Side-chain preferences at a nanobody interface with a GNAT acetyltransferase

The surface the nanobody covers is largely helical, with acidic side chains lying beside aromatic and aliphatic ones, and it is bordered by strands and a short loop. It belongs to a GNAT-family acetyltransferase from Barrientosiimonas. The structures and binding effects described here all come from computation rather than measurement.

The target sequence is MSDVTPTPDAAVRTARVTDAPDMGVLQAQAWHHDYSGTLPQDVLAELSPDLFTATWQASLQDPPSTVHRALVATEADRVVGLAAIGPTDEPGVGELLVLTVDPSARRRGHGSRLLNAAVDTLRANDFREIRAWVPATDEQTRTFLQAAGVAPDGAFRDRELGSSPDLLREVRLVAGIVDE

The starting nanobody is EVQLVESGGGLVQPGGSLRLSCAASGVTSPNASMGWFRQAPGKGREFVATHPGYSSPGRTNYADSVKGRFTISRDNAGNSVYLQMNSLRAEDTAVYYCLFRIFSDLPNFDINDYWGQGTQVTVSS

Predicted starting complex, target first:
Amino acid sequence: MSDVTPTPDAAVRTARVTDAPDMGVLQAQAWHHDYSGTLPQDVLAELSPDLFTATWQASLQDPPSTVHRALVATEADRVVGLAAIGPTDEPGVGELLVLTVDPSARRRGHGSRLLNAAVDTLRANDFREIRAWVPATDEQTRTFLQAAGVAPDGAFRDRELGSSPDLLREVRLVAGIVDE
Amino acid sequence: EVQLVESGGGLVQPGGSLRLSCAASGVTSPNASMGWFRQAPGKGREFVATHPGYSSPGRTNYADSVKGRFTISRDNAGNSVYLQMNSLRAEDTAVYYCLFRIFSDLPNFDINDYWGQGTQVTVSS
Repeated sequence: MSDVTPTPDAAVRTARVTDAPDMGVLQAQAWHHDYSGTLPQDVLAELSPDLFTATWQASLQDPPSTVHRALVATEADRVVGLAAIGPTDEPGVGELLVLTVDPSARRRGHGSRLLNAAVDTLRANDFREIRAWVPATDEQTRTFLQAAGVAPDGAFRDRELGSSPDLLREVRLVAGIVDE
Repeated sequence: EVQLVESGGGLVQPGGSLRLSCAASGVTSPNASMGWFRQAPGKGREFVATHPGYSSPGRTNYADSVKGRFTISRDNAGNSVYLQMNSLRAEDTAVYYCLFRIFSDLPNFDINDYWGQGTQVTVSS
């Protein structure tokens, strides 16, 4: 509220293909920061800025559908967060596909601005519900989403990655995004 | 859907060589990595080697137990992966599984491992 800093510039916008290198670096840093204790080493060894950059370039150049949208959060012109949304196989239900904020820029409202923009975009495309799958061990993301009203509905899924002896459990969080 | 066809396993004497092949069909991603894992009886699945996709300029990775003896390579199209196994030892005996690791096309980045049915490698005198 009383902000003396001249940064009018915490903003969210649609991602551009030219953002892909910044998005790639950001996502690799966040994954290593958040998941190094969870993912097998053979998986982590492949999660590089170059992998994520190439993947974002492809998706931004040729989006899977007209409903898919990638968003970036900025401080001034620096990309400090990203999110993406898309449809599900259930009519009226959209998905928050990724929500990531640079670890060094967390707790400055970027996550909330990205989530609000994602919800607004889904709402504008007539979606009534937003869903997200979150690793059960990612307490930080689950706590953030729950504080924003996106809460577990009891669904989960398990997957096996690489050499890990344990299944990776993800839980589903959901919220209605229309009035009443 | 991804389908994987493996070949090249068999019985070989210690010190010998084998070349495993795996071809992926169906949808492929330029960022998919391909590789090999193995599982000996009564043991967990063990990483052997991976080769990243051509549009992702990362590097090949090997388990320490196979470095210098095994070489992974990939064809120009990126849909087939090969494992040249030299100087084979009894402890290399296992079922070898081809891995096709898709990093989902963004914006939904996710990691999905697809596995072949396996090919038996037996190193025995």

Numbering runs sequentially along each chain and follows no antibody scheme. Each step mutates the incumbent, the best design so far, and is compared with it. Mutations are always in the binder, and target residues are identified as such.

Step 1 combines T50Y, D105L and D113F. In CDR2, T50 hydrogen-bonds to target E46. In CDR3, D105 grazes target T55 and D113 hydrogen-bonds to the backbone of target G162. Upon these mutations, the complex is predicted to form far less readily, and no reliable pose emerges. Bulky rings in place of small hydrogen-bonding groups may be responsible.

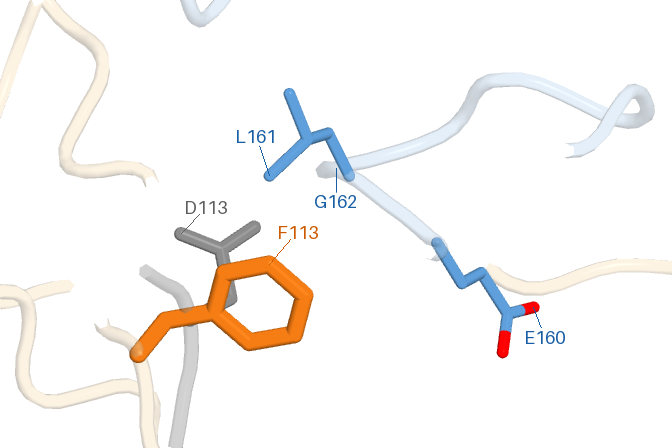
D113F overlaid on the earlier pose near target E160, L161 and G162, with the old side chain gray, the new one orange and the target blue. In every panel, a dashed line is a polar contact in that particular model; the text follows the consensus of the predictions, so the two can differ.

Step 2 makes N31E, R101Q and D110Y. N31, in CDR1, brushes target L51, A54 and T55. In CDR3, R101 forms salt bridges with target D42 and E46 and rests on V43, while D110 pairs with target R159. The binder with these mutations is predicted to underperform the incumbent badly, with no dependable placement. Neither glutamine nor tyrosine can preserve those charge pairs, a plausible cause.

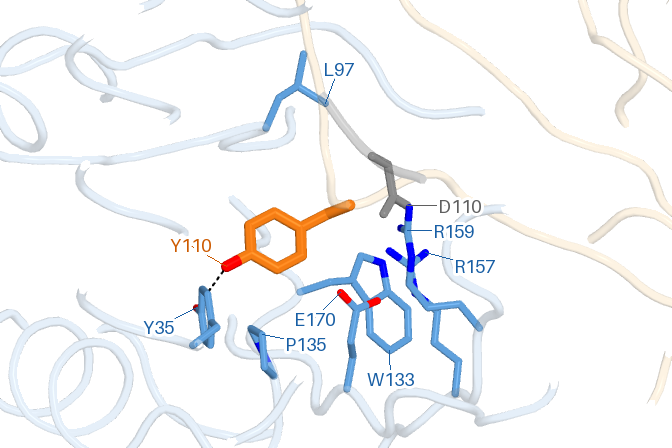
D110Y among target residues including Y35, R157, R159 and E170.

Step 3 pairs N31W with N108Y. N31 makes only glancing contact, and N108, in CDR3, lies against target L97. The predicted direction for binding is upward, and the variant becomes the incumbent. The binder's W31 now covers target A54, T55 and A58, and Y108 reaches target V98 as well as L97. Elsewhere, P57 gains contact with target L51, and the P107 backbone bonds to target Q27. Larger rings probably bury more nonpolar surface, though neither mutation can be credited alone.

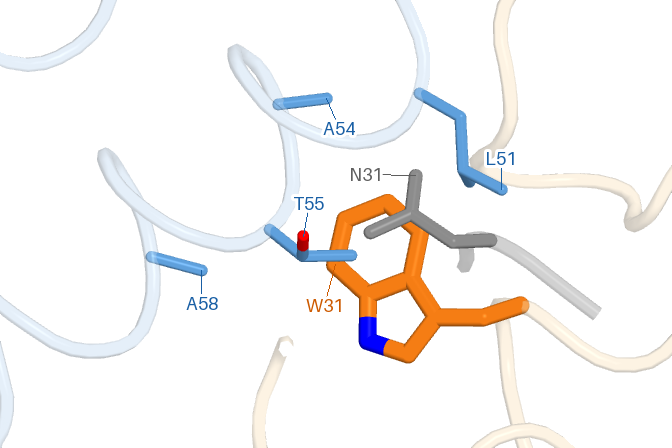
N31W beside target L51, A54, T55 and A58.

Step 4 introduces S33K, F103L and D113F. S33, in CDR1, hydrogen-bonds to target E46, and F103, in CDR3, lies across target E46, L47 and L51. D113 now touches target L161 besides bonding to G162. Complex formation is predicted to be much less favorable, and the pose is uncertain. Lysine could in principle pair with the glutamate, but may be too long for the site, and the other mutations remove a ring and a hydrogen bond.

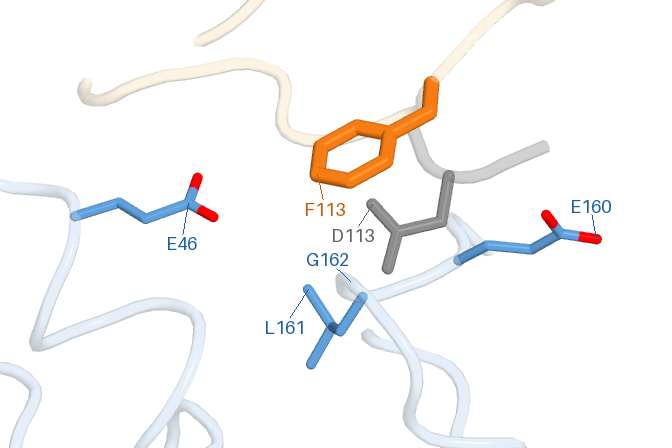
D113F near target E46, E160, L161 and G162.

Step 5 alters CDR3 with D110G, N112M and D113Q. D110 holds its salt bridge to target R159, N112 skims target R159 and L161, and D113 bonds to target G162. This binder is expected to fall far short of the incumbent and finds no convincing pose. Removing both carboxylates may loosen the loop's hold on this edge of the site.

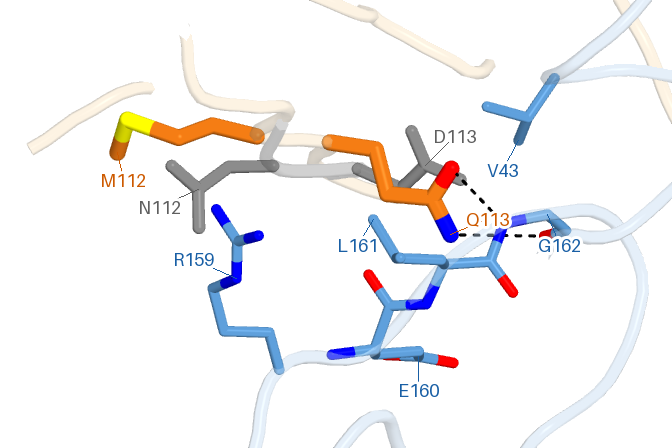
D113Q and N112M near target R159, E160, L161 and G162.

Step 6 makes R101Y, Y108R and I111V. R101 engages target D42 and E46, and Y108 covers target L97 and V98. I111 touches target L47 and L161, and its backbone bonds to target R159. Predicted binding drops steeply, with no settled pose. A positive charge leaves an acidic patch and another appears on a hydrophobic one, and either could be costly.

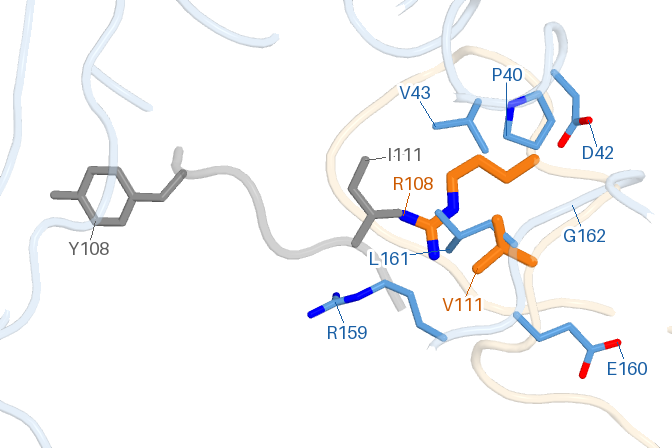
Y108R and I111V overlaid on the earlier pose, with target D42, V43, R159 and L161.

Step 7 couples I111L with D113K, at residues that both contact target L161, with D113 also bonding to target G162. Upon these mutations, the modelled complex forms far less readily and has no trustworthy geometry. Leucine is a conservative substitute, so suspicion falls on the lysine, which cannot accept a hydrogen bond as aspartate can.

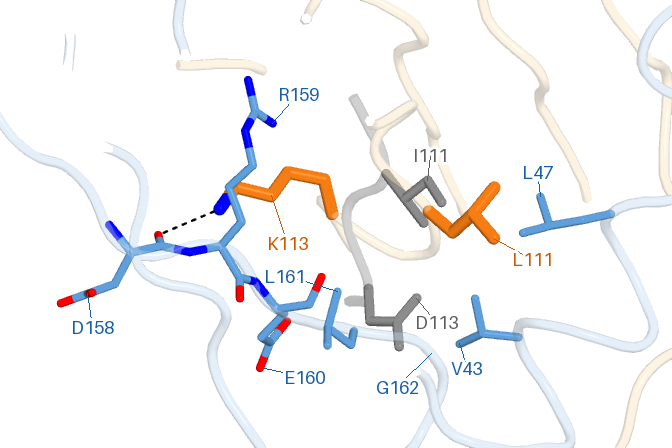
I111L and D113K near target L47, E160, L161 and G162.

Step 8 brings S33P, Y108P and I111F. The original residues meet target E46, target L97 and V98, and target L47 and L161, respectively. The variant is predicted to trail the incumbent by a wide margin and cannot be placed reliably. The prolines may distort their loops while giving up a hydroxyl and a ring, and phenylalanine may crowd its site.

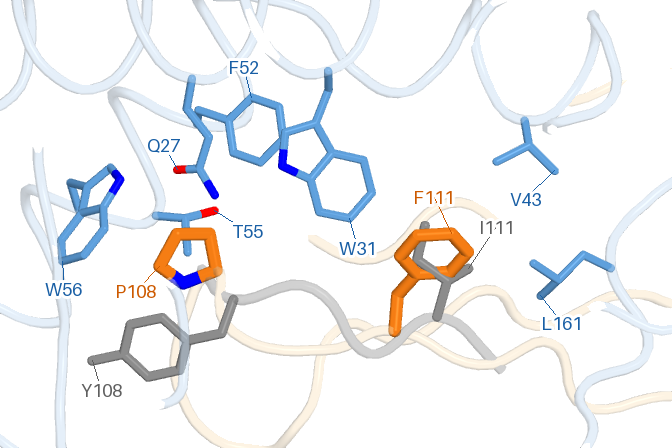
Y108P and I111F with target residues including W31, F52, W56 and L161.

Step 9 makes S33G and Y108G, removing the side chains that bond to target E46 and cover target L97 and V98. The predicted effect on binding is downward, although a pose survives. G33 hardly reaches target E46, and G108 only grazes target Q27. Binder Y54 gains contact with target D50 and L51 as P57 loses it, and framework R45 loses its salt bridge to target E160. The missing hydroxyl and ring probably account for the decline.

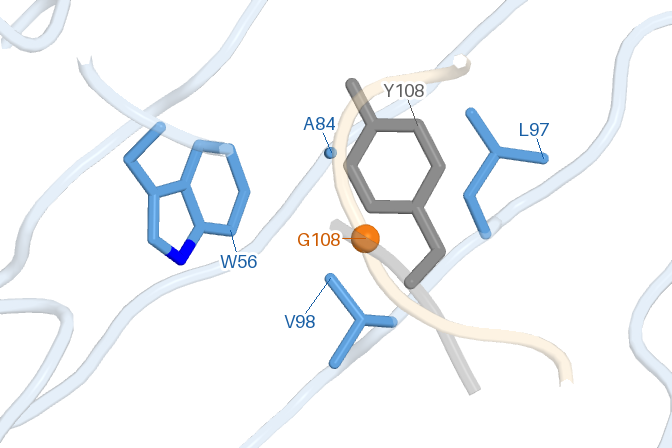
Y108G beside target W56, A84, L97 and V98.

Step 10 combines R101Y and D110K, at the residues paired with target D42 and E46 and with target R159. The complex is predicted to assemble much less readily, with its arrangement unresolved. Tyrosine cannot neutralize the acids, and lysine would be expected to repel the target's arginine.

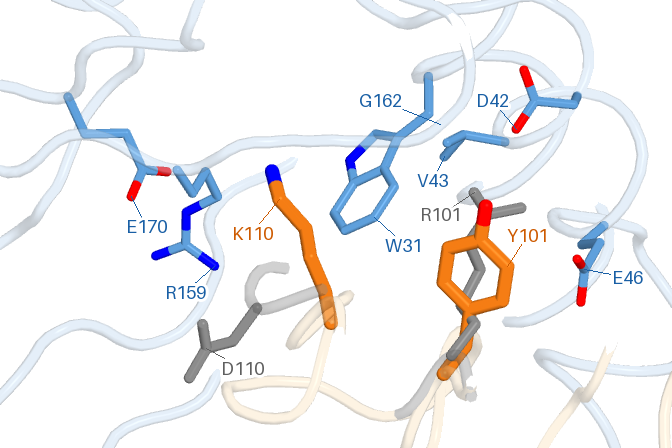
R101Y and D110K overlaid on the earlier pose, with target D42, E46 and R159.

Step 11 makes I111E and D113H. I111 lies between target L47 and L161, and D113 bonds to target G162. The resulting binder is computed to be far weaker than the incumbent and lacks a credible pose. A charge between leucines is probably unfavorable, and histidine may not reproduce the aspartate's bonding geometry.

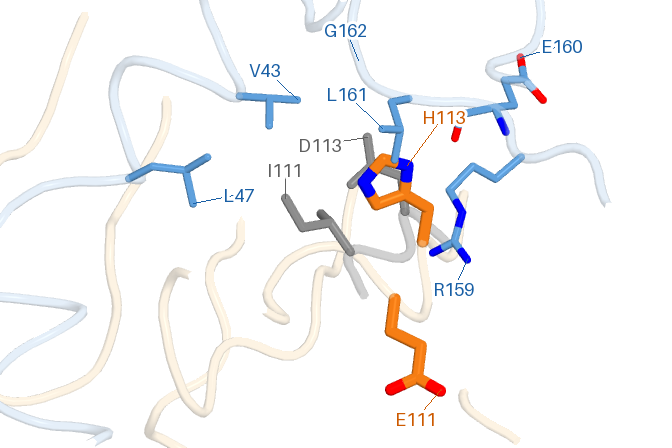
I111E and D113H overlaid on the earlier pose, with target L47, L161 and G162.

Step 12 introduces W31I, I102D and P107Q. The binder's W31 covers target A54, T55 and A58, while I102, in CDR3, has no persistent partner. P107 rests on target T55 and W56, with its backbone bonded to target Q27. Predicted binding rises sharply, and this variant becomes the incumbent. Q107 keeps the proline's contacts and adds hydrogen bonds to target S59 and to the side chain and backbone of target T55. I31 retains target A54 and T55. L106 gains contact with target W31, L47 and F52, while I111 leaves target L47. The new polar network and the repositioned leucine are plausible causes, but no mutation is isolated. D102 also has no steady partner, so contacts reveal no role for it.

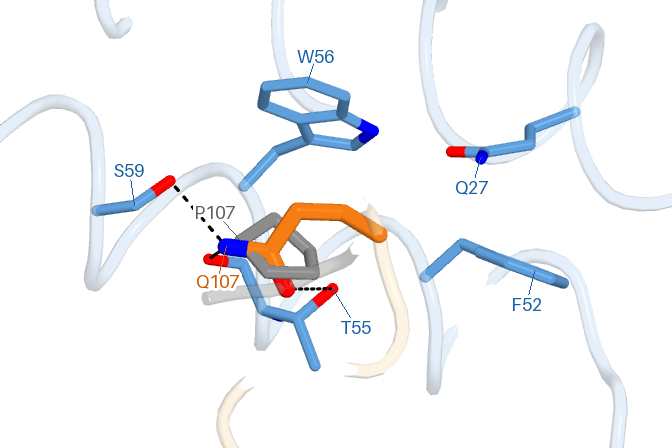
P107Q among target Q27, F52, T55, W56 and S59.

Step 13 makes S33A, P57V and F109W. S33 bonds to target E46, and P57, in CDR2, touches target D50 and L51. F109, in CDR3, occupies a pocket of target W31, Y35, L39, P135, L168 and E170. Upon these mutations, the complex is predicted to form less readily. A33 loses the hydrogen bond, though T50 gains one to the same glutamate, and V57 keeps only target D50. W109 hydrogen-bonds to target E170 but loses L168, and framework W115 parts from target G162. The losses appear to outweigh the gains.

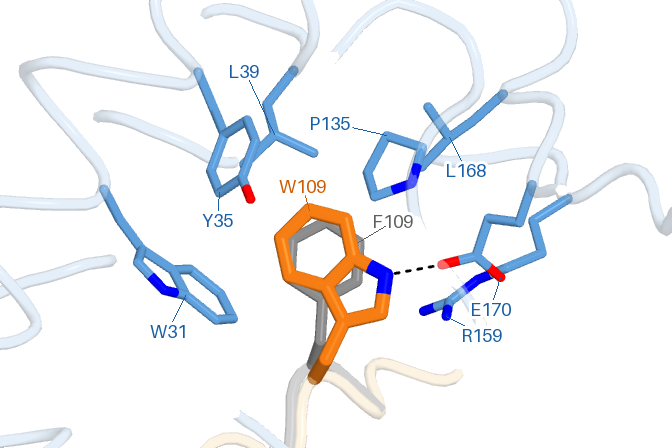
F109W amid target W31, Y35, L39, P135, L168 and E170.

Step 14 places leucine at two CDR3 positions, through R101L and F109L. R101 bridges target D42 and E46, and F109 fills the pocket just described. This binder is predicted to underperform the incumbent severely, with no clear docking position. Leucine offers the acids no charge and may underfill the pocket.

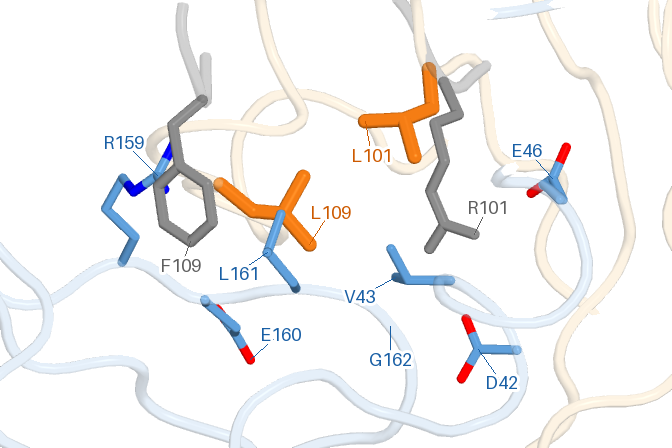
F109L and R101L overlaid on the earlier pose, with target D42, E46, R159 and L161.

Step 15 combines I31V, P57K and I111V. I31 touches target A54 and T55, P57 touches target D50 and L51, and I111 touches target L161. The computed direction for binding is downward. V31 contacts target L51 instead, K57 meets target D50 without forming a salt bridge, and V111 retains target L161. Reduced nonpolar coverage of the helix is a possible explanation. Because the pose persists, I111V is unlikely to have caused the collapse in step 6 alone.

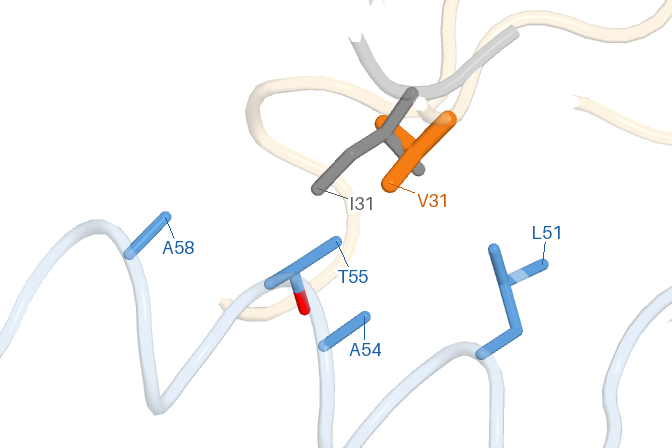
I31V beside target L51, A54, T55 and A58.

Step 16 makes I31L, R101N and Q107G. I31 rests on target A54 and T55, R101 pairs with target D42 and E46, and Q107 bonds to target T55 and S59. The complex is expected to form far less readily, and no pose is well supported. The salt bridges and the glutamine's side-chain bonds are removed together, and either loss might suffice.

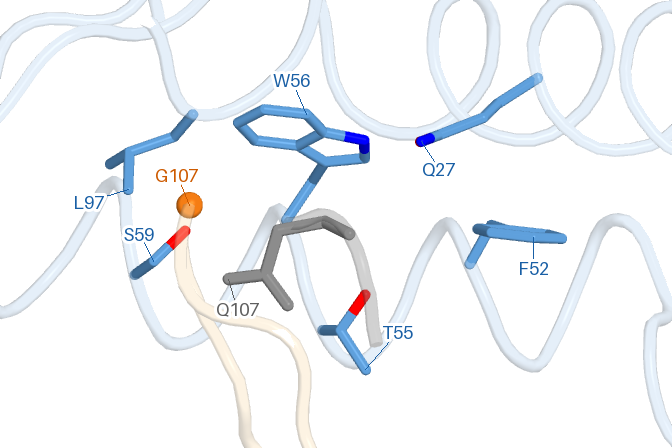
Q107G overlaid on the earlier pose, with target Q27, T55, W56 and S59.

Step 17 pairs R101S with F103Y. R101 holds target D42 and E46, and F103 lies against target E46 and L51. The variant is predicted to bind far more weakly than the incumbent, again without a secure pose. Tyrosine keeps the ring, so the missing arginine is the likelier cause, consistent with every other replacement at 101.

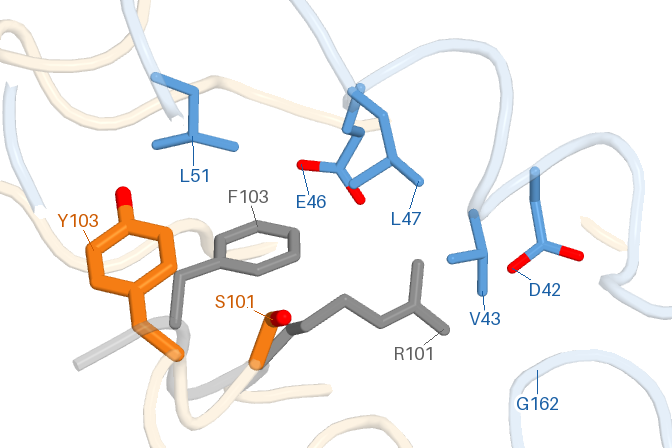
F103Y and R101S overlaid on the earlier pose, with target D42, E46, L47 and L51.

The best design overall comes from step 12 and carries N31I, I102D, P107Q and N108Y. Its interface is modelled with confidence, and it is predicted to bind far better than the starting nanobody.

Its sequence is EVQLVESGGGLVQPGGSLRLSCAASGVTSPIASMGWFRQAPGKGREFVATHPGYSSPGRTNYADSVKGRFTISRDNAGNSVYLQMNSLRAEDTAVYYCLFRDFSDLQYFDINDYWGQGTQVTVSS

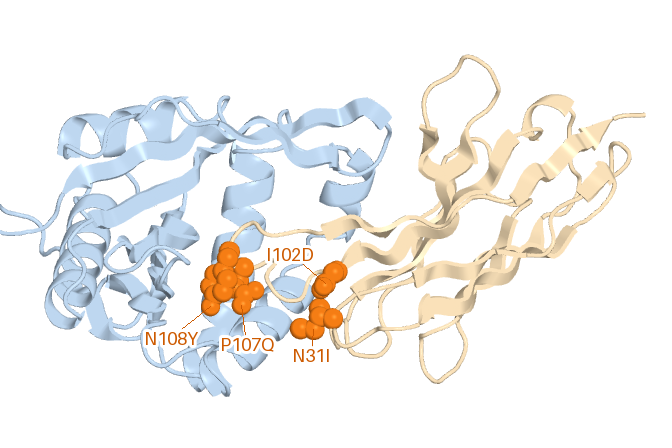
The final complex, with the target pale blue, the binder pale orange and the side chains that differ from the start as orange spheres.

The predictions favor a binder that meets this target mainly through CDR3, with arginine at 101 against target D42 and E46, aspartate at 113 on the backbone of target G162, and glutamine at 107 bonded to target T55 and S59. They favor nonpolar bulk between these polar anchors: F103 on target L51, L106 against target W31 and F52, Y108 over target W56 and L97, F109 in the pocket by target Y35, and I111 on target L161. Outside CDR3, they favor serine at 33 for target E46, with isoleucine at 31 and proline at 57 along the helix.

They argue against replacing R101 or D113, which always accompanies a large predicted loss. The same holds for D110, although its salt bridge is not among the final design's contacts. Charges on hydrophobic patches, and glycine or proline in place of contacting side chains, also appear unfavorable. Because every step changes several residues, these preferences remain inferences from combinations.